# Fitting a minibinder to a Pedobacter repressor-domain protein

A surface that mixes oily and charged side chains poses an awkward problem. A binder gains by covering the hydrophobic groups, but pays for any charge it strips of water and leaves without a partner. Our target, a bacteriophage CI repressor N-terminal domain-containing protein from Pedobacter, has such a surface, with leucines and isoleucines set among lysines and glutamates.

The target sequence: MVEKIDKTLILNRIKSHYKFKSDVQLAKFFGIAGTTLSNWYVRDTMNYDLVFTKCGELNPNWIVFGEGKPTKGYPNLEDTPFSITEEVLEKIKSAKDMEIARLQELLASHEATIAAQAIAMEAMKKLLDLQGKG

The starting design, a helical minibinder of 93 residues: MERLLLKALELAEDMAQDSEEKQDLIRQVRSLIKEARAAKSEKAKKKVEKKGRKVASKVAKLYLQDVADQVRKIQKKIERVRNGDYDPNDDNN

Co-folded model of the target and the binder:
């Protein structure tokens, strides 16, 4: 999972940084149910808005990719040994493309389910209308 | 150095945001590409390399923030679709 955004790794980095001993503590930190957090591990998904809001003092580059320092404090942004190369930029773009594609596929799957339900409901309405006119 | 700057330009242009910071970085990267192509001395090449690494780092940071914003928007839409909160007819709010 080198170039992918691995949400389990993200969650483990956050637990390690805050010294949480369990996923129960992590779920309480995020203000979510333990089952919601468990689903993030199982489905490799995440509520990024919640994570970045709750972890606002953490370096987003470190949260997502484990690169640089965990804090984004004023003096540490320029102190990373991180060396920018073409390969690093390519890895960042590839990881983003994969994550966006995955989320878009998930959205499309949910939209397809709703569309199928709407088709079924329209068919039912037509049957009921015919029956009532009959 | 040119390869790095060309990749940085690709990322900068790939950002979903349309901000002055994005446009300023695009201009800086394009200027440095021209400078890199013109650099013949080792001194000029070292100058471009130092500037290029700094600008590429700024592009990478802004790109990651832009990605986080894109991901957040998609996740919110997924959640609305899942919960049945999707309403294209926002008639009173």
């Amino acid at each position: 999972m080198v170039e992918k955004i691995d949400k389990t790794l993200i969650l483990n980095r956050i637990k390690s940084h805050y010294k949480f001993k369990s996923d129960v503590q992590l779920a309480k930190f995020f203000g979510i149910a333990g089952t919601t957090l468990s689903n993030w591990y199982v489905r490799d998904t995440m509520n990024y808005d919640l994570v970045f809001t709750k972890c606002g003092e953490l370096n987003p580059n470190w949260i997502v990719f484990g690169e640089g320092k965990p804090t984004k404090g004023y003096p540490n942004l320029e102190d990373t040994p991180f060396s920018i190369t073409e390969e690093v930029l390519e890895k960042i773009k590839s990881a983003k493309d994969m994550e966006i594609a995955r989320l878009q596929e998930l959205l499309a799957s949910h939209e397809a389910t709703i569309a199928a339900q709407a088709i079924a409901m329209e068919a039912m309405k037509k049957l009921l209308d015919l029956q009532g006119k009959g | 150095m040119e390869r790095l700057l060309l990749k940085a330009l690709e990322l900068a242009e790939d950002m979903a945001q349309d901000s002055e910071e994005k446009q300023d970085l695009i201009r800086q990267v394009r200027s440095l590409i021209k400078e890199a192509r013109a650099a013949k001395s080792e001194k000029a090449k070292k100058k471009v390399e130092k500037k290029g690494r700094k600008v590429a780092s700024k592009v990478a940071k802004l790109y990651l923030q832009d990605v986080a914003d894109q991901v957040r928007k998609i996740q919110k839409k997924i959640e609305r679709v899942r919960n049945g909160d999707y309403d294209p007819n926002d008639d009173n709010n």

All structures here are computed, and every effect on binding is a prediction drawn from them, with nothing measured. Each mutant is made from the best design so far, called the reference, and compared with it. At the start, binder helices 1 and 3 lie along the target from Ile84 to Ile114, a mostly helical stretch.

## 1. D14Y

In this binder, D14Y reduces predicted binding. Asp14, on helix 1, forms salt bridges with target Lys93 and Lys96, though it also sits near the like-charged Asp97. With tyrosine, the binder cannot be placed reliably. The attraction to the lysines probably outweighs the repulsion, and Asp14 stays.

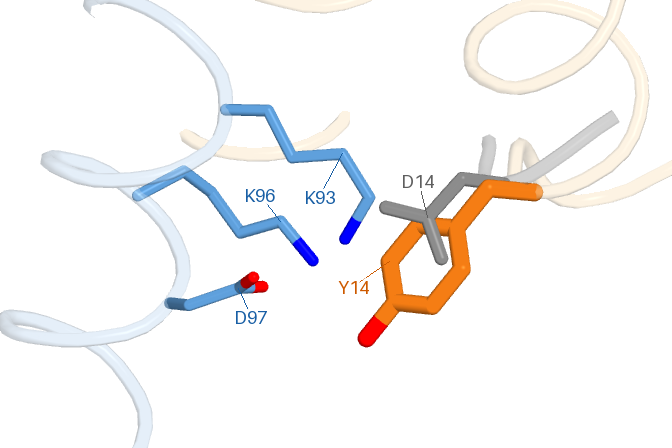
D14Y laid onto the earlier pose, with the old side chain in gray, the new one in orange, and target Lys93, Lys96 and Asp97 in blue. Each close-up shows one of several predicted models, with close polar atoms joined by dashes; the description keeps to bonds found in a majority of the models.

## 2. K77L

With K77L, predicted binding is roughly preserved. Lysine and leucine at this helix 3 position both rest against target Leu107, suggesting that lysine's hydrocarbon stem already does the job. Elsewhere, binder Gln75 loses touch with target Leu103. The reference is unchanged.

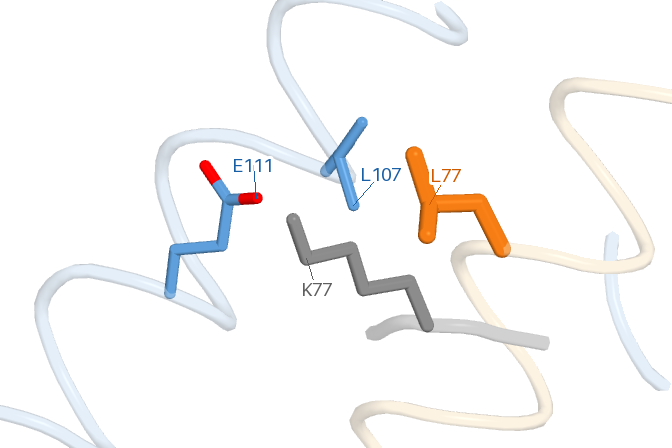
K77L beside target Leu107 and Glu111.

## 3. L64Y + V71I + K77G

Honestly, the L64Y + V71I + K77G mutant looks like a step backward in the predictions. The original residues touch target Ile92, Leu103 and Leu107, respectively, while the mutant has no dependable placement. Tyrosine may be too bulky, or glycine may weaken helix 3, but the effects cannot be separated. None is kept.

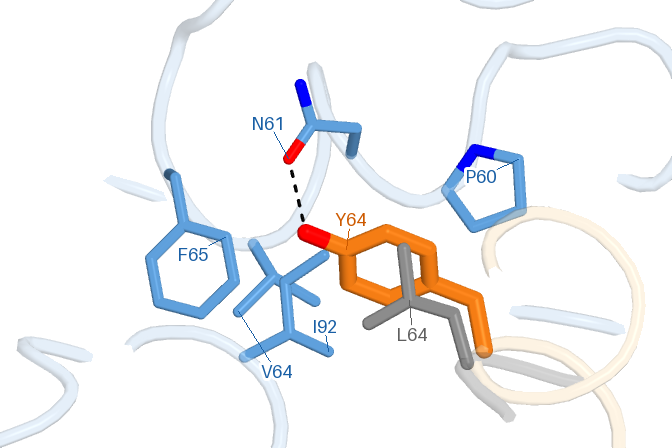
L64Y with target Pro60, Asn61, Val64, Phe65 and Ile92.

## 4. K7R + A56S + R82M

With K7R + A56S + R82M, the binder is predicted to underperform the reference. Binder Lys7 lies against target Glu86 and Leu89 and pairs with Glu90. Binder Ala56 meets target Ile84, and Arg82 grazes target His110. The mutant's position is uncertain, so no single substitution can be blamed, and all are dropped.

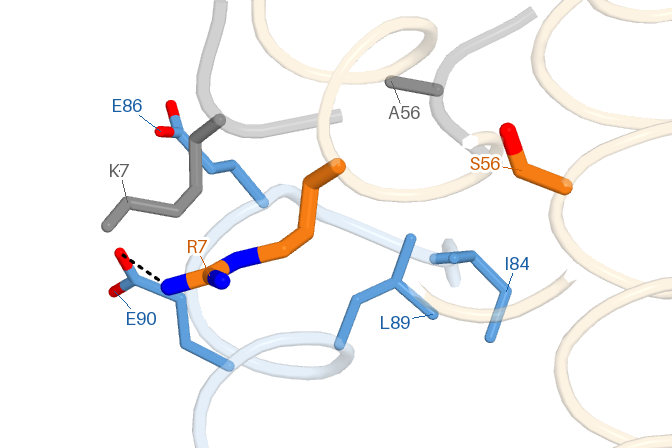
K7R and A56S near target Ile84, Glu86, Leu89 and Glu90.

## 5. E10Q

The binder is altered by E10Q, and its predicted grip loosens. Glu10, on helix 1, leans on target Lys93, whereas the mutant yields no trustworthy complex. Glutamine is similar in size but neutral, so the negative charge may be useful near that lysine. Glu10 remains.

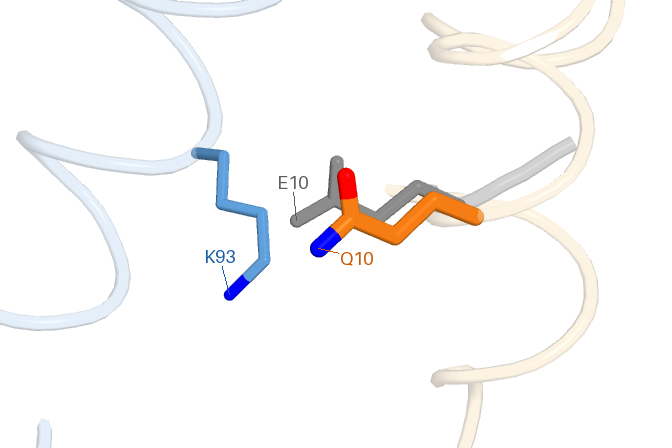
E10Q overlaid on the earlier pose, next to target Lys93.

## 6. A56L

In this binder, A56L probably reduces predicted binding. Ala56, on helix 3, sits against target Ile84. Leucine might crowd that spot, although the modelled complex is too uncertain to show it. The reference keeps alanine.

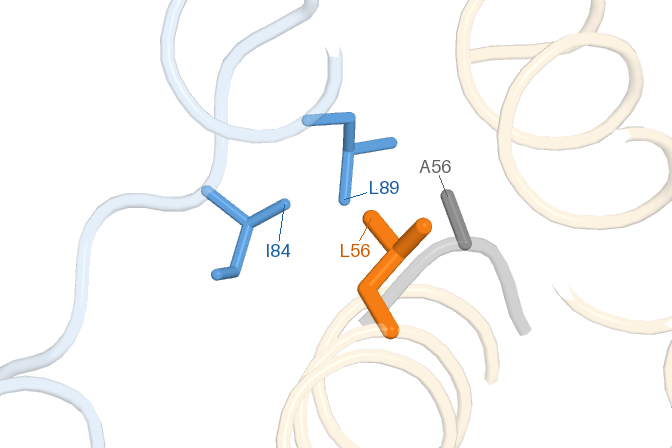
A56L with target Ile84 and Leu89.

## 7. I74V

With I74V, predicted binding is diminished. Ile74 reaches from helix 3 to target Ile100 and Leu103, and the valine mutant has no convincing fit. Being a carbon smaller, valine plausibly covers this hydrophobic patch less well. Ile74 stays.

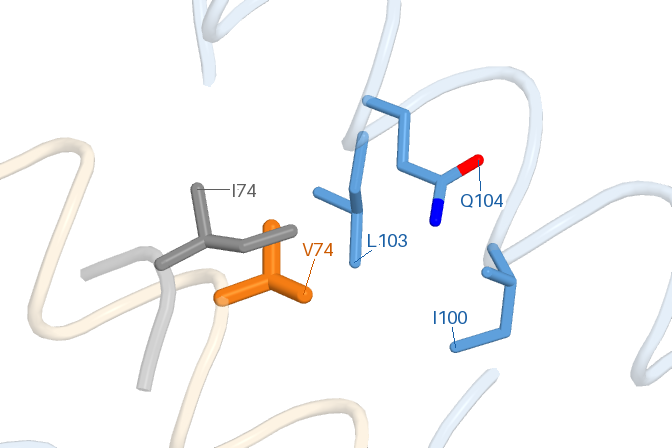
I74V facing target Ile100, Leu103 and Gln104.

## 8. I78F

The I78F mutant looks like a step backward for modelled binding. Ile78, a turn further along helix 3, nestles among target Leu103, Leu106 and Leu107. With phenylalanine the docking becomes unreliable, perhaps because a broad, rigid ring is the wrong shape here. It is not kept.

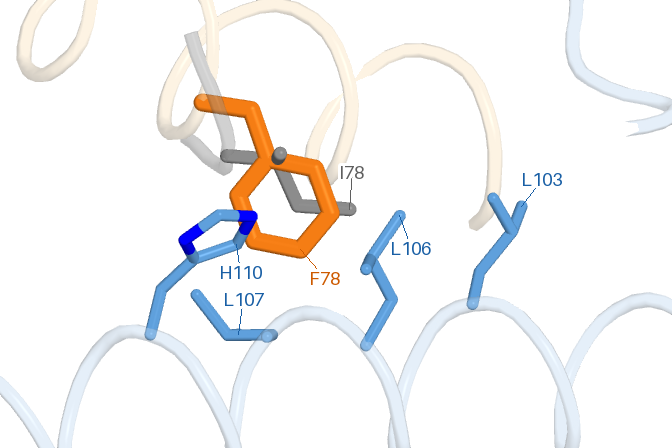
I78F on the earlier pose, among target Leu103, Leu106, Leu107 and His110.

## 9. E79L

With E79L, the binder is predicted to outperform the reference by a wide margin. Glu79, on helix 3, has no consistent partner, but Leu79 settles against target Ile5, Tyr48, Phe52 and Val64. The pose shifts: binder Leu64 gains target Leu77, binder Val71 and Gln75 reach target Pro60, and Gln75 leaves target Leu103.

Burying glutamate in this hydrophobic cluster would be costly, so leucine likely lets the binder engage the target's N-terminal region as well as its long helix. This mutant becomes the reference.

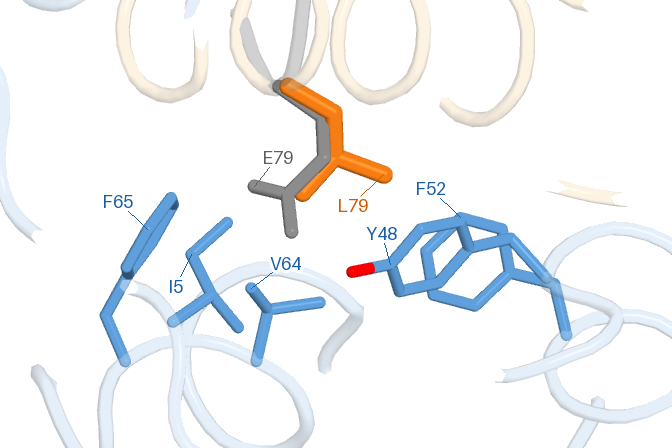
E79L with target Ile5, Tyr48, Phe52, Val64 and Phe65, the old binder laid onto the new pose.

## 10. Y63F + I74L + K77R

The binder is altered by Y63F + I74L + K77R, and its predicted grip loosens greatly. On helix 3, Phe63 retains target Ile92, Lys93 and Lys96. Leu74 keeps target Ile100 and Leu103 and adds Gln104, while Arg77 keeps target Leu107 and adds a salt bridge to Glu111.

Binder Val71 loses target Pro60, but packing is gained elsewhere, so the contacts do not explain so large a drop. All are discarded.

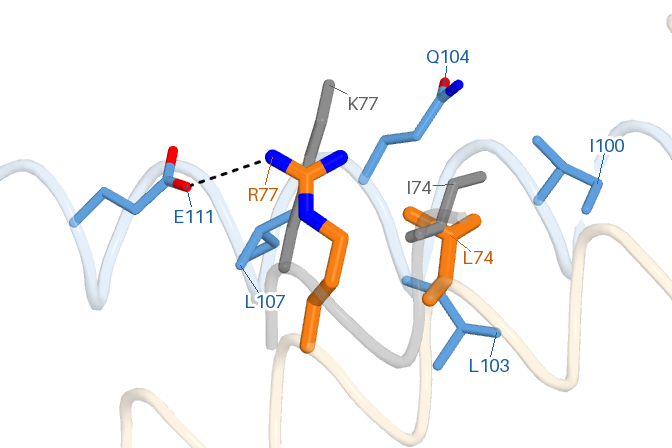
I74L and K77R along target Ile100, Leu103, Gln104, Leu107 and Glu111.

## 11. D90F

In this binder, D90F reduces predicted binding. Asp90, in the loop after helix 3, only brushes target Asn47 and Tyr48, and Phe90 finds no lasting contact. Binder Ala56 picks up target Ile84, but a hydrophobic ring without a partner may be a liability. Asp90 remains.

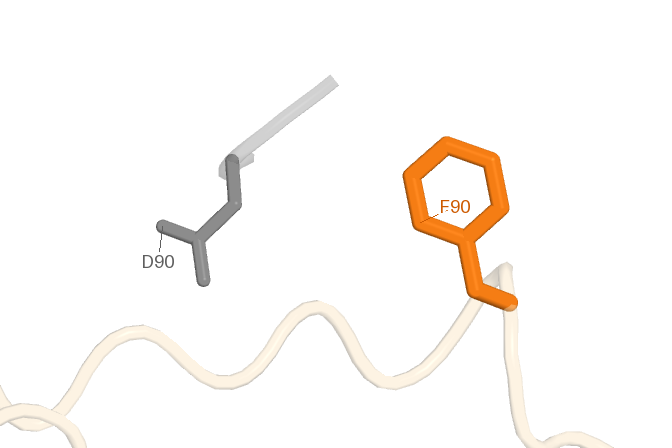
D90F, the old binder laid onto the new pose, with no target residue close enough to draw.

## 12. R82D

With R82D, predicted binding is enhanced. Arg82, near the end of helix 3, rests on target His110. Asp82 instead forms salt bridges with target Lys4 and Lys7, lies against Lys4 and Ile5, and makes hydrogen bonds to both that involve backbone atoms.

A short acid seems well suited to this positive corner. Binder Ile78 also gains target His110, while Asp14 loses its salt bridge to target Lys93. R82D joins E79L in the reference.

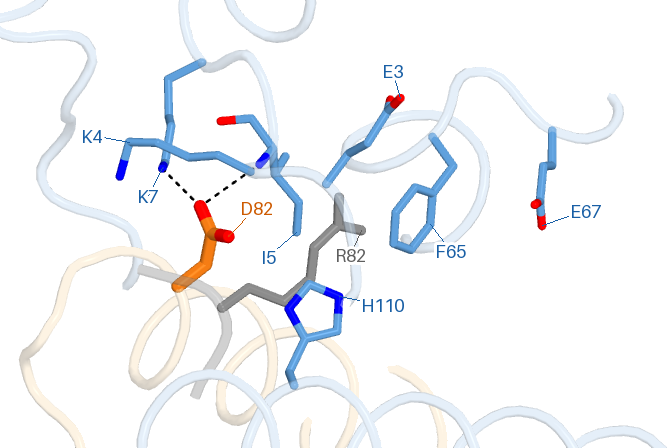
R82D amid target residues including Lys4, Ile5, Lys7 and His110.

## 13. N83M

Honestly, the N83M mutant looks like a large step backward for predicted binding. Asn83, on helix 3, hydrogen bonds to target Lys7 and Thr45, and methionine trades these bonds for contact with target Tyr48. Helix 3 also loses contacts with target Phe52, Pro60 and Phe65, while gaining others at Leu103 and His110. The small amide may help seat the helix against the N-terminal region, and it stays.

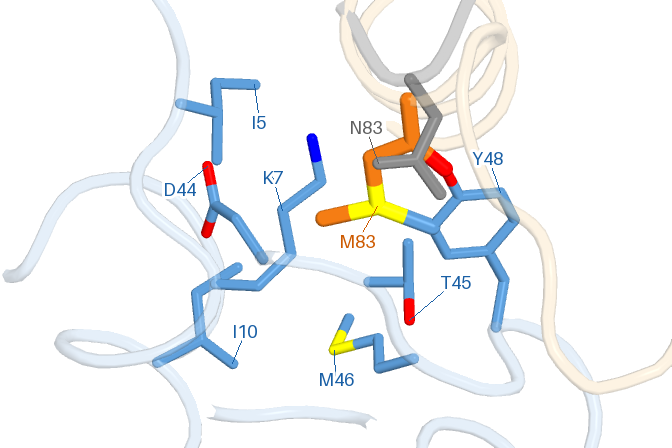
N83M near target residues including Lys7, Thr45 and Tyr48.

## 14. L64V + L79E + D85N

With L64V + L79E + D85N, the binder is predicted to fall far short of the reference and cannot be positioned with confidence. Beforehand, Leu64 touches target Leu77 and Ile92, Leu79 occupies the hydrophobic cluster, and loop residue Asp85 has no regular partner. Undoing E79L is the likeliest cause given mutant 9, though the others may contribute. The reference stands.

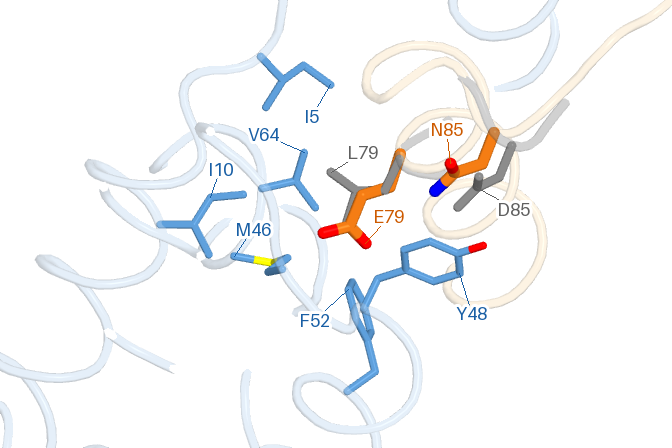
L79E and D85N on the earlier pose, with target residues including Ile5, Tyr48, Phe52 and Val64.

## 15. A36L

The binder is altered by A36L, and its computed grip loosens. Neither residue at this helix 2 position keeps contact with the target. Small changes elsewhere, including a new salt bridge from binder Lys61 to target Glu78, do not account for the loss. Ala36 is retained.

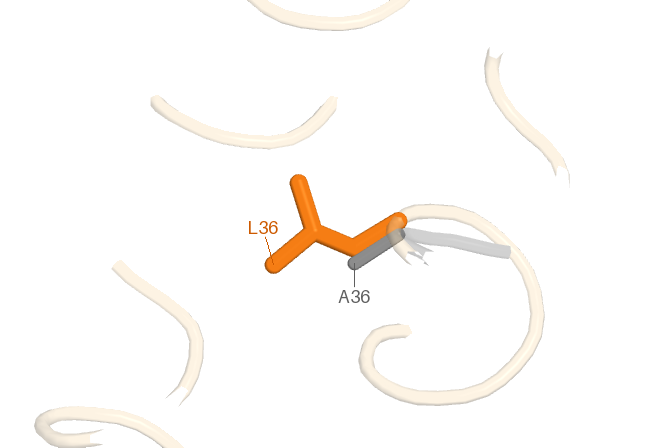
A36L, with no target residue near enough to show.

## 16. R3Y + S57Q + V67W

In this binder, R3Y + S57Q + V67W boosts predicted binding. On helix 3, Val67 touches only target Lys96, whereas Trp67 spreads across target Pro75, Ile92, Ala95, Lys96 and Glu99 and hydrogen bonds to Glu99. Ser57 hardly reaches target Ile84, but the longer Gln57 lies against it and target Pro81, hydrogen bonding to the proline's backbone.

In exchange, Tyr3 on helix 1 gives up arginine's salt bridge to target Glu86, and Leu64 loses target Ile92. The new helix 3 contacts plausibly outweigh these losses, but no substitution is tested alone. All three enter the reference.

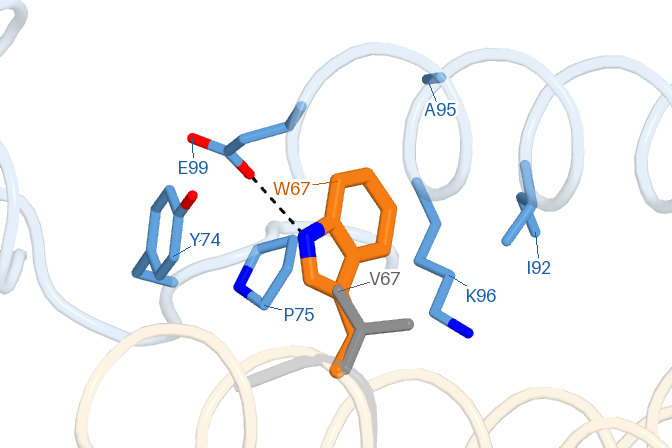
V67W with target Tyr74, Pro75, Ile92, Ala95, Lys96 and Glu99.

## 17. D82H

With D82H, predicted binding is diminished. Like Asp82 in the current reference, His82 touches target Ile5 and His110 and hydrogen bonds to the latter. It loses the salt bridge to target Lys7, the contacts with Lys4 and the bond to Ile5's backbone. This again suggests that the site prefers a compact negative group, and Asp82 stays.

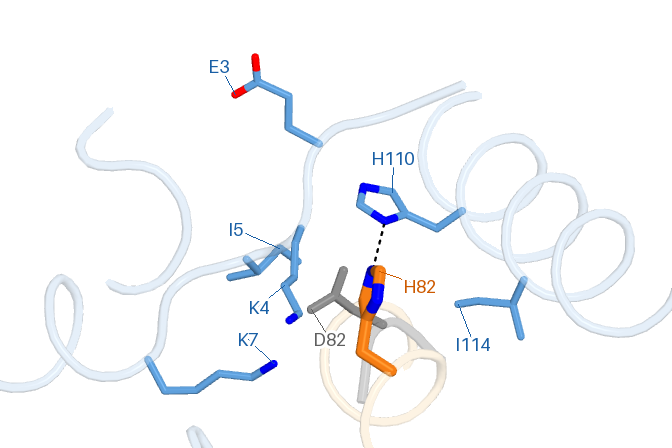
D82H beside target Glu3, Lys4, Ile5, Lys7, His110 and Ile114.

## What this target wants

The best design is mutant 16, which carries R3Y + S57Q + V67W + E79L + R82D. It is predicted to bind far better than the start, with a confidently modelled interface.

Its sequence: MEYLLLKALELAEDMAQDSEEKQDLIRQVRSLIKEARAAKSEKAKKKVEKKGRKVAQKVAKLYLQDWADQVRKIQKKILRVDNGDYDPNDDNN

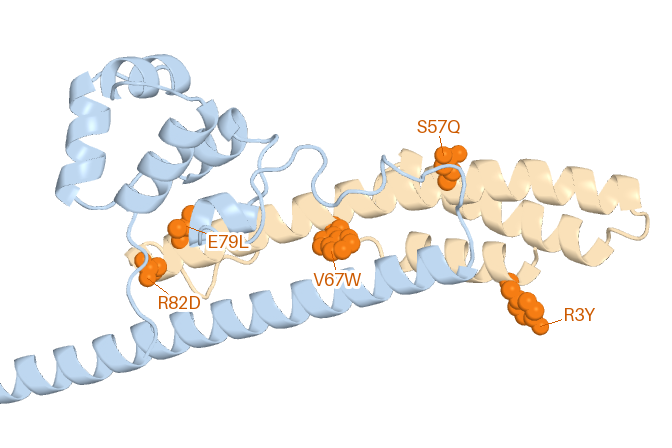
The final complex, with the target in pale blue, the binder in pale orange and the side chains that differ from the start as orange spheres.

The predictions favor a binder whose helix 3 engages both the target's long helix and its N-terminal region. The clearest preference is for a hydrophobic side chain, here leucine, at binder position 79, facing target Ile5, Tyr48, Phe52 and Val64. Short polar residues are favored beside it: Asp82 for target Lys4 and Lys7, and Asn83 for target Thr45.

Along the long helix, results in the starting pose favor isoleucine at binder positions 74 and 78, and acids at 10 and 14 near target Lys93 and Lys96. Binder Trp67 and Gln57 broaden the interface, though they are supported only as a set with Tyr3.

The predictions argue against glutamate at binder position 79, arginine or histidine at 82, methionine at 83, valine at 74 and phenylalanine at 78. They also discourage adding hydrophobic bulk where it finds no target surface to cover, as at binder positions 36 and 90.